# An antibody interface on a helix-turn-helix protein

The surface covered by this antibody Fv spans several helices and adjoining loops of a helix-turn-helix domain-containing protein from Alloscardovia omnicolens. The heavy chain faces a largely acidic region, while the light chain lies across helices bearing both polar and hydrophobic side chains. All structures are computed, and every effect comes from comparing modelled interfaces rather than from measurement.

Target sequence: MFNEEPHYELTVRRELSEFICTTTALMDSLVQHNQPERSSQNLLHEQRVQQLLNHIHTHFDETITLDSLAALISVSPSEVLRCFKAVIGLSPIRYVKNYRLHSAAHLLSDTDYPIRTVYEMCGFDDSSYFSKSFKEVYGKSPREYRSKQ

Starting Fv: VH: DVQLQESGPSLVKPSQTLSLTCSVTGDSISKGRWSWIRKFPGNRLEYMGFVNRHGVTFYNPSLKSRISITRDTSKNQYYLDLNSVTTEDTATYYCANGYLEYWGQGTLVTVSA VL: DIVLTQSPATLSVTPGNSVSLSCRASQSYSNYFHWYQQKSHESPRLLIKYATFLESGIPSRFSGSGSGTDFTLSINSVETEDFGMYFCQQYSFMFATFGGGTKLEIK

Predicted starting complex, target first:
């Protein structure tokens, strides 16, 4: 029996918007720093990465691979990796993992969902992997993180 | 190509349970999210909820006590149960993938005595 | 709660003219806005994803713009097959919210 906070959707959306805004600001900084004048290649990478980000932010709960991202924008997996690292500074798969962990942290704080429900909603398949990954990023287990609230 | 097809009764009596099936071809429901949406006679669309690849469900709060979405991956089907219906549940019911890219054709369900 | 307000509720247009349909969100949010067309007796058809991205197979006379709380669907040189209902939709986390719709009809 679920007990959802009345405004959990707004809280999660606000925090994800902040994450997106931070990533957008980083993209703007990287473009300006690396290329004082814009080139056709930089604009292409930026467009490709925006498509990848739109997909990741709306589909992060499904399986995402370099191959699936490559198919999305009709390039090779190596090109996905190059474009994304050049613009974002992380591999796409590491970015997806961080986005899933951030989303899980917000659900842990804002809802009463069981821990298993939280990580399964966020696209993790394995309890041990989730707990380890979460602790590496947040310094606490998911249970410890929630009880601090 | 992904195709979704709704099936079930077109007439349901008040206080009964509305039960619908979505049959999916061209993709596996063991991946992604799978949704139910309804359109009322006044053209208002309402998102009802989803079931994901782990069997986790997320429901519209307005329906939370009445709705159940389940699946059978061996049949590549997922289901809607809406309990205790009233005439205000009369609508066209659609299944769709969870990203609302692919929709079924819709099935009109009328709730009347 | 997030509310999407579409305006106008009905828009009458002569084929060949251009129109713009408005969708306003009650709170600022990212560009996870989508636009759908629904003709009589058909299911909704996705036109525009993420406010501005034209879906494959959709005619180029359709375009989307906007950000923040204000989003616009534009149809350049309306054709007779374009008449019907238009819905905006916001996808938030995993939950979808729809606008009330705009009916595009022949003048």
């Amino acid at each position: 029996m679920f007990n959802e906070e009345p405004h959990y959707e707004l809280t999660v959306r606000r925090e994800l918007s902040e994450f997106i805004c931070t990533t957008t600001a980083l993209m703007d900084s990287l473009v300006q720093h690396n290329q004082p004048e814009r080139s056709s290649q930089n604009l292409l990478h930026e467009q490709r990465v925006q498509q990848l980000l739109n997909h990741i932010h709306t589909h992060f709960d499904e399986t995402i691979t370099l191959d699936s991202l490559a198919a999305l924008i009709s390039v090779s997996p190596s090109e996905v990796l190059r474009c994304f690292k050049a613009v974002i500074g992380l591999s796409p798969i590491r970015y997806v993992k961080n986005y899933r962990l951030h989303s899980a942290a917000h659900l842990l704080s804002d809802t009463d969902y069981p821990i298993r429900t939280v990580y399964e909603m966020c696209g993790f398949d394995d309890s041990s992997y989730f707990s380890k990954s979460f602790k590496e990023v947040y310094g606490k287990s998911p249970r410890e993180y929630r009880s601090k609230q | 190509d992904v195709q979704l097809q709704e099936s079930g009764p077109s007439l349901v009596k008040p206080s009964q349970t509305l039960s619908l099936t979505c049959s999916v071809t061209g993709d596996s429901i063991s991946k992604g999210r799978w949704s139910w949406i309804r359109k009322f006679p006044g053209n208002r669309l309402e998102y009802m909820g989803f079931v994901n690849r782990h069997g986790v469900t997320f429901y519209n709060p307005s329906l939370k006590s009445r709705i159940s979405i389940t699946r059978d991956t061996s049949k590549n089907q997922y289901y809607l149960d809406l309990n205790s219906v009233t005439t205000e549940d009369t609508a066209t019911y659609y299944c769709a993938n969870g990203y609302l890219e692919y929709w079924g054709q819709g099935t009109l369900v009328t709730v009347s005595a | 709660d997030i509310v999407l307000t579409q305006s106008p509720a009905t828009l009458s247009v002569t084929p060949g003219n251009s129109v713009s349909l408005s969708c306003r969100a009650s709170q600022s949010y990212s560009n996870y806005f989508h636009w759908y067309q629904q003709k009589s007796h058909e299911s909704p058809r996705l036109l525009i994803k993420y406010a501005t991205f034209l879906e494959s197979g959709i005619p180029s006379r359709f375009s989307g713009s906007g950000s923040g709380t204000d989003f616009t669907l534009s149809i350049n040189s309306v054709e007779t097959e374009d008449f019907g209902m238009y819905f905006c939709q916001q996808y938030s986390f995993m939950f979808a919210t729809f606008g009330g719709g705009t009916k595009l009809e022949i003048k």

Binder residues carry the prefix H: (heavy chain) or L: (light chain), and target residues have no prefix. Numbering is sequential along each chain.

## CDR-H2, CDR-H3 and the light-chain loops

The first variant combines H:His54Arg, L:Ser30Asp, L:Tyr50Asp and L:Phe53Leu. In the starting design, H:His54 hydrogen-bonds to Asp125, L:Ser30 grazes Ser17 and Ile20, L:Tyr50 hydrogen-bonds to Thr58, and L:Phe53 rests against Gln51. Predicted affinity falls, so the start remains the running best. H:Arg54 forms a salt bridge with Glu120 and L:Asp30 a hydrogen bond with Thr24. These gains are probably outweighed by the lost bonds to Asp125 and Thr58 and by placing H:Arg54 near the positive Arg116.

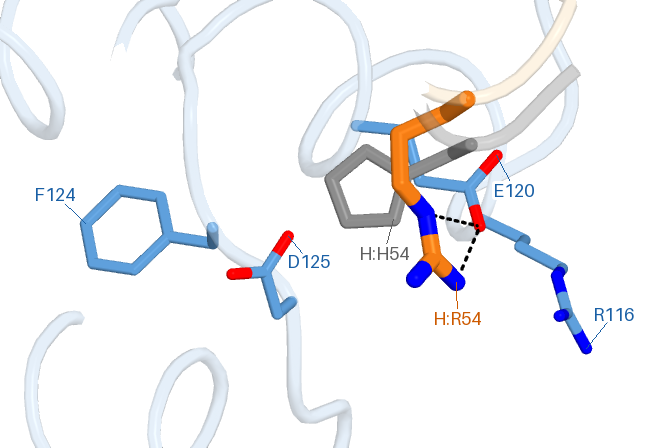
H:His54Arg beside Arg116, Glu120 and Asp125, with the old side chain in gray, the new one in orange and target residues in blue. The close-ups each come from a single predicted structure, whose polar contacts are dashed; some don't hold up in repeat predictions, and the text doesn't count them.

H:Tyr99Leu and L:Phe53Ala replace two aromatic residues. H:Tyr99 lies against His59 and hydrogen-bonds to Glu62, while L:Phe53 contacts Gln51. This variant is expected to be a much weaker binder and is set aside. H:Leu99 keeps only His59, L:Ala53 makes no consistent contact, and the Fv shifts on the target. Leucine's inability to form side-chain hydrogen bonds at this polar site may contribute.

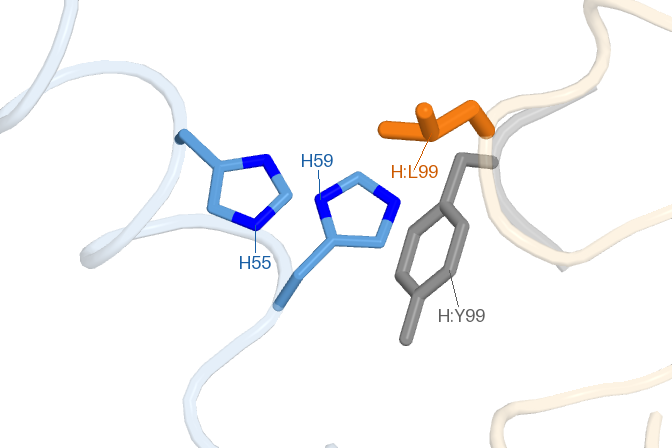
H:Tyr99Leu near His55 and His59, with the old binder superposed on the new pose.

The next variant pairs H:Gly32Lys with L:Phe95Leu. The glycine only brushes Glu62, and the phenylalanine sits against Glu9. Predicted affinity rises, and both mutations enter the running best. In a shifted pose, H:Lys32 lies against Glu62, the backbone of H:Arg33 hydrogen-bonds to that glutamate, and L:Leu95 has no persistent partner. A positive side chain plausibly suits this acidic loop, although the mutations are not separated.

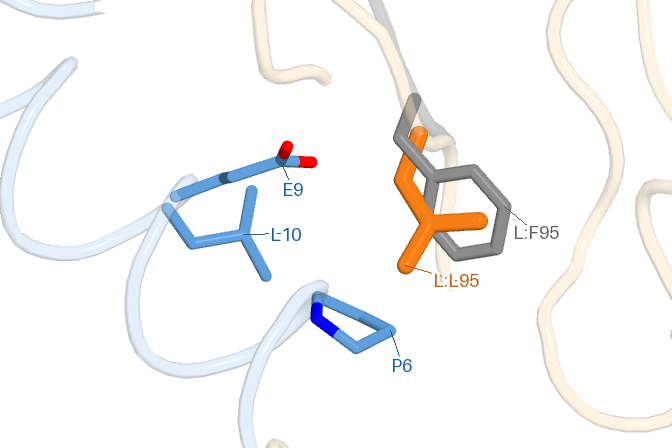
L:Phe95Leu with Pro6, Glu9 and Leu10.

H:His54Asn, H:Tyr99Arg and L:Ser92Gly follow on this background. H:His54 hydrogen-bonds to Asp125 and nearby backbone, H:Tyr99 bonds to Asp61 and Glu62, and L:Ser92 now has no regular contact. The combination is expected to enhance affinity and becomes the running best. H:Asn54 preserves the Asp125 bond, H:Arg99 bonds to the Thr58 backbone, and L:Gly92 skims Glu9 and Arg13. Elsewhere, H:Lys31 pairs backbone to backbone with Thr63, and H:Asn52 bonds to Asp61. The gain may reflect a better-fitting polar network along this loop.

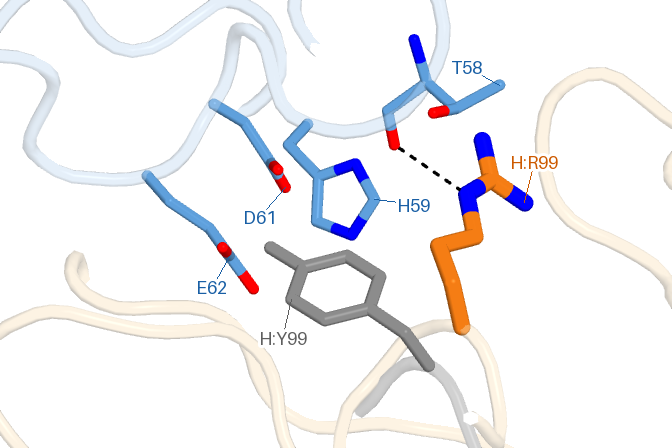
H:Tyr99Arg with Thr58, His59, Asp61 and Glu62.

## The light-chain aromatics and their surroundings

One variant carries H:Asn54Phe, H:Val56Arg, L:Tyr29Lys and L:Phe53Ile. Beforehand, H:Asn54 bonds to Asp125, H:Val56 touches Glu120 and Met121, L:Tyr29 covers Leu10 and Arg13, and L:Phe53 meets Gln50 and Gln51. The set is predicted to diminish binding and is not kept. H:Arg56 gains a salt bridge to Glu120 but approaches Arg116, H:Phe54 cannot hydrogen-bond to Asp125, and both new light-chain residues make only glancing contact. The pose moves and H:Arg53 loses its salt bridge to Asp125, so a looser hold on that aspartate is one likely cause.

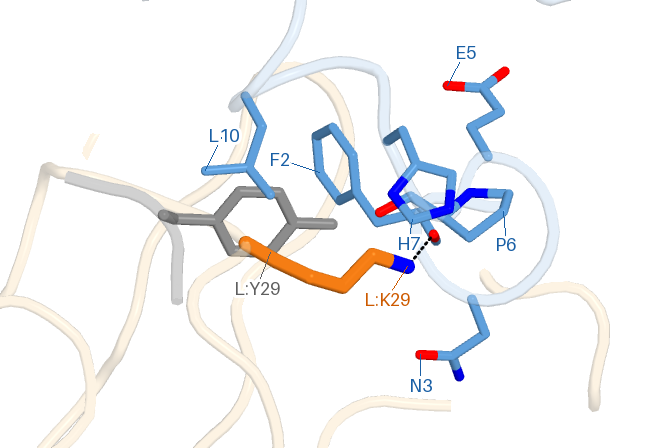
L:Tyr29Lys near Pro6, His7 and Leu10, with the old binder superposed on the new pose.

L:Tyr32Leu and L:Phe93Ile exchange rings for branched side chains. L:Tyr32 contacts Arg13, Ile20 and Thr58 and hydrogen-bonds to His57. L:Phe93 sits in a hydrophobic patch formed by Val12, Leu16, Phe60 and Leu107. Predicted affinity falls sharply, and the running best stands. L:Leu32 retains only Thr58, and L:Ile93 disengages from the patch. Hydrophobicity alone appears insufficient when a side chain lacks the reach or shape to meet the surface.

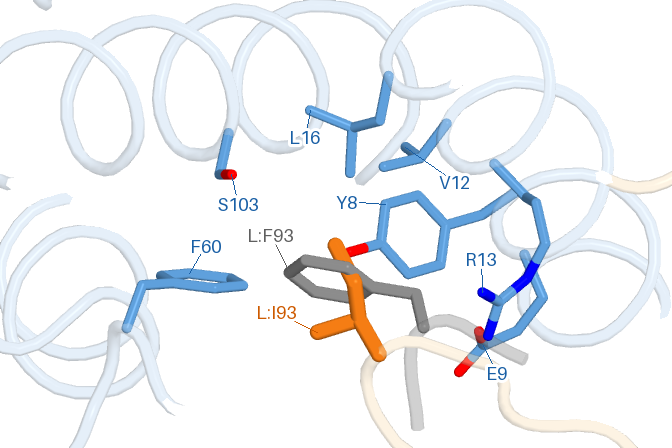
L:Phe93Ile with Val12, Arg13, Leu16 and Phe60.

H:Glu101Asn and L:Tyr29Val alter a glutamate that hydrogen-bonds to His59 and the tyrosine over Leu10 and Arg13. The pair is expected to reduce affinity greatly and is dropped. H:Asn101 loses His59, L:Val29 scarcely reaches Arg13, and H:Arg99 comes away from Thr58. The missing ring and a loosened CDR-H3 may both contribute.

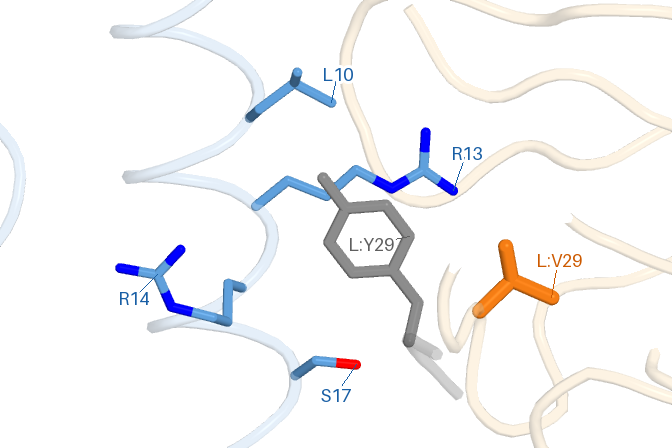
L:Tyr29Val with Leu10, Arg13, Arg14 and Ser17.

L:Tyr29Trp and L:Tyr32Phe change the tyrosine covering Leu10 and Arg13 and the one bonded to His57. Predicted affinity is essentially unchanged, and neither mutation is adopted. L:Trp29 still lies against Arg13, and L:Phe32 keeps Ile20, His57 and Thr58 without the hydrogen bond. This suggests that the rings matter more than the hydroxyl groups at these positions.

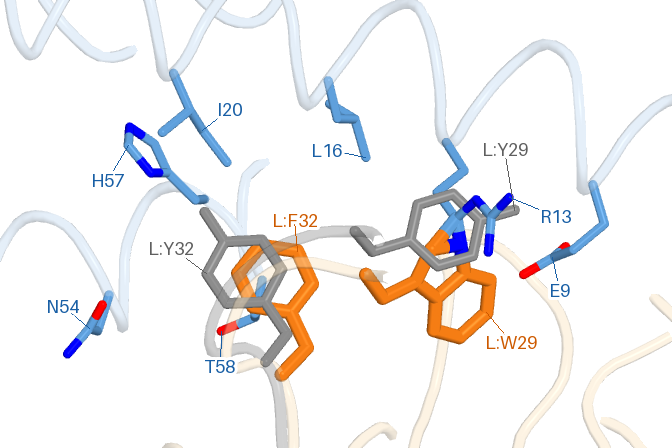
L:Tyr32Phe and L:Tyr29Trp with Arg13, Ile20, His57 and Thr58.

Another variant brings together H:Lys32Asn, L:Tyr50Asn, L:Gly92Leu and L:Phe93Tyr. H:Lys32 contacts Glu62, L:Tyr50 engages Asn54 and Thr58, L:Gly92 lightly touches Glu9 and Arg13, and L:Phe93 occupies the hydrophobic patch. The variant is expected to be a far weaker binder and is discarded. Its placement on the target is too uncertain for contacts to explain the result. Crowding by L:Leu92 or a hydroxyl group in the hydrophobic patch are only possibilities.

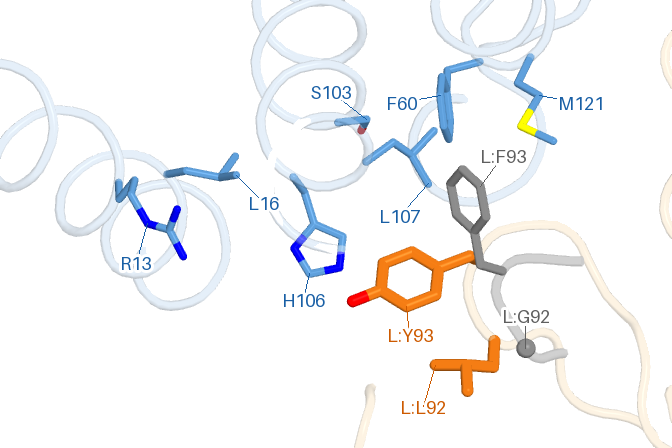
L:Phe93Tyr and L:Gly92Leu with Arg13, Leu16, Phe60 and Leu107.

H:Val56Leu and L:Tyr50Ile replace the valine against Glu120 and Met121 and the tyrosine that rests on Asn54 and bonds to Thr58. Together they are predicted to diminish binding, leaving the running best in place. H:Leu56 contacts Thr117 and Met121, while L:Ile50 keeps Asn54 but loses the Thr58 bond. That loss, along with the bond from H:Asn52 to Asp61, may account for the decline.

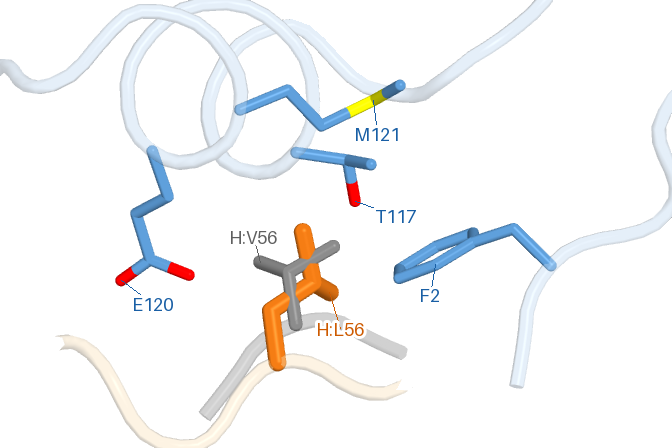
H:Val56Leu with Thr117, Glu120 and Met121.

## The heavy-chain loops and CDR-L3

H:Lys31Thr is tested with the reversion L:Leu95Phe. Both existing residues hydrogen-bond through their backbones, H:Lys31 to Thr63 and L:Leu95 to Glu9. Predicted affinity stays about level, and the running best is retained. H:Thr31 makes the same contacts with Thr63, probably because backbone pairing depends little on the side chain, and L:Phe95 finds no lasting contact. The result hints, without proving, that the earlier gain owes more to H:Lys32 than to L:Leu95.

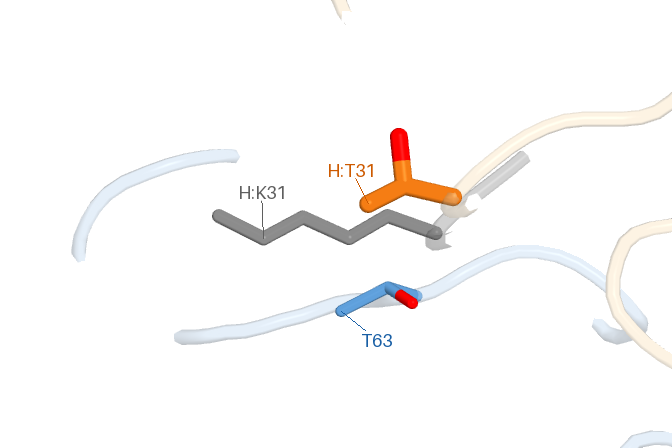
H:Lys31Thr beside Thr63.

H:Phe58Lys, H:Arg99Thr and L:Phe93Leu come next. H:Phe58 grazes Glu9, H:Arg99 touches His59 and bonds to the Thr58 backbone, and L:Phe93 covers the hydrophobic patch. This variant is expected to be a comparable binder and is not carried forward. H:Lys58 brushes Tyr113, H:Thr99 hydrogen-bonds to His59 as H:Glu101 lets go of it, and L:Leu93 holds only Leu16. Other residues may compensate, since H:Arg33 now bonds to the Thr58 backbone and L:Met94 reaches Phe60.

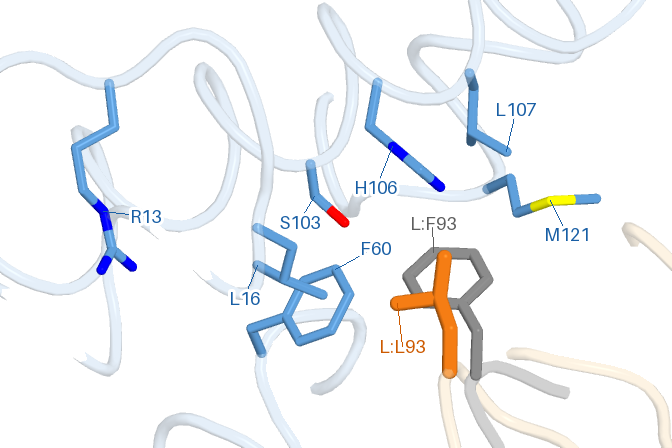
L:Phe93Leu with Leu16, Phe60, Leu107 and Met121.

A further variant combines H:Lys31Ile, H:Arg53Lys, L:Gln90Thr and L:Tyr91Leu. H:Lys31 pairs with Thr63, and H:Arg53 hydrogen-bonds to Thr63 and the Gly123 backbone while forming a salt bridge with Asp125. L:Gln90 has no stable contact, and L:Tyr91 only skims Arg13. The set is predicted to boost binding and becomes the running best. H:Ile31 preserves the backbone pairing. H:Lys53 gives up the Thr63 hydrogen bond but keeps the salt bridge and settles against Asp61 and Gly123. L:Leu91 meets Thr58, while L:Thr90 remains unengaged. Closer packing at H:Lys53 and L:Leu91 may explain the gain, even though L:Phe93 loses Val12 and Leu107.

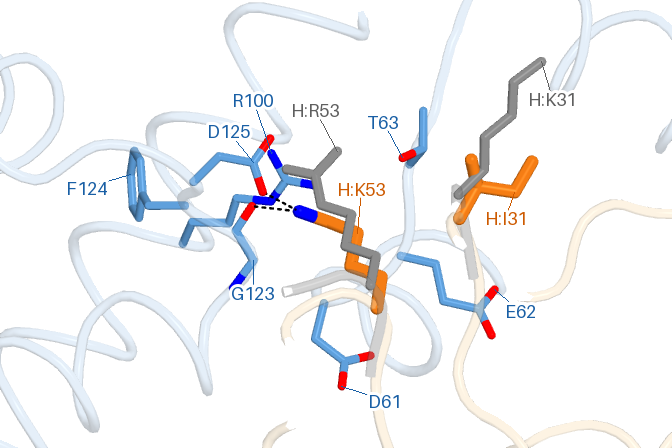
H:Arg53Lys and H:Lys31Ile with Asp61, Thr63, Gly123 and Asp125.

H:Arg33Val and L:Tyr50Ser are then introduced together. H:Arg33 forms a salt bridge with Asp61 and a backbone hydrogen bond to Glu62, while L:Tyr50 bonds to Thr58 and the Asn54 backbone. Predicted affinity falls steeply, and neither mutation is kept. No reliable arrangement of the complex emerges, so new contacts cannot be assigned. Chemistry offers a possible reason: valine cannot pair with the charge of Asp61, and serine lacks the reach of tyrosine.

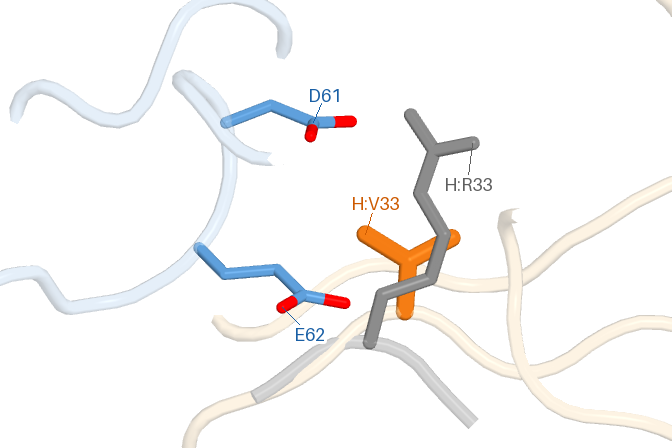
H:Arg33Val with Asp61 and Glu62.

## The whole interface

The best design overall carries H:Lys31Ile, H:Gly32Lys, H:Arg53Lys, H:His54Asn, H:Tyr99Arg, L:Gln90Thr, L:Tyr91Leu, L:Ser92Gly and L:Phe95Leu. Its interface is modelled with confidence, and it is expected to be a much stronger binder than the start.

Final Fv: VH: DVQLQESGPSLVKPSQTLSLTCSVTGDSISIKRWSWIRKFPGNRLEYMGFVNKNGVTFYNPSLKSRISITRDTSKNQYYLDLNSVTTEDTATYYCANGRLEYWGQGTLVTVSA VL: DIVLTQSPATLSVTPGNSVSLSCRASQSYSNYFHWYQQKSHESPRLLIKYATFLESGIPSRFSGSGSGTDFTLSINSVETEDFGMYFCQTLGFMLATFGGGTKLEIK

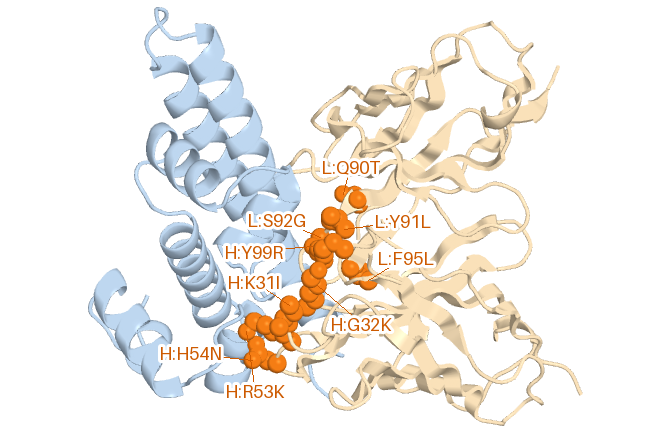
The final complex, with the target in pale blue, the binder in pale orange and the side chains that differ from the start as orange spheres.

Because every variant changes several residues, preferences at single positions are inferences. On the acidic side, the predictions favor positive side chains: H:Lys32 beside Glu62, H:Arg33 at Asp61, and H:Lys53 or H:Arg53 at Asp125. They also favor a compact hydrogen-bonding partner for Asp125, such as H:Asn54, the small H:Val56 against Met121, and a residue such as H:Arg99 or H:Thr99 that can bond to Thr58 or His59. H:Ile31 bonds through its backbone, and its position accepts varied side chains.

Across the helices, the predictions favor aromatic rings at L:Tyr29, L:Tyr32 and L:Phe53, the hydrogen bond from L:Tyr50 to Thr58, and L:Leu91 beside the same threonine. The patch around Leu16 and Phe60 suits L:Phe93, with leucine tolerated in one combination. The models argue against trading the light-chain rings for small or beta-branched residues, removing the partners of Asp61 and Asp125, or reaching for Glu120 with an arginine that also lands near Arg116.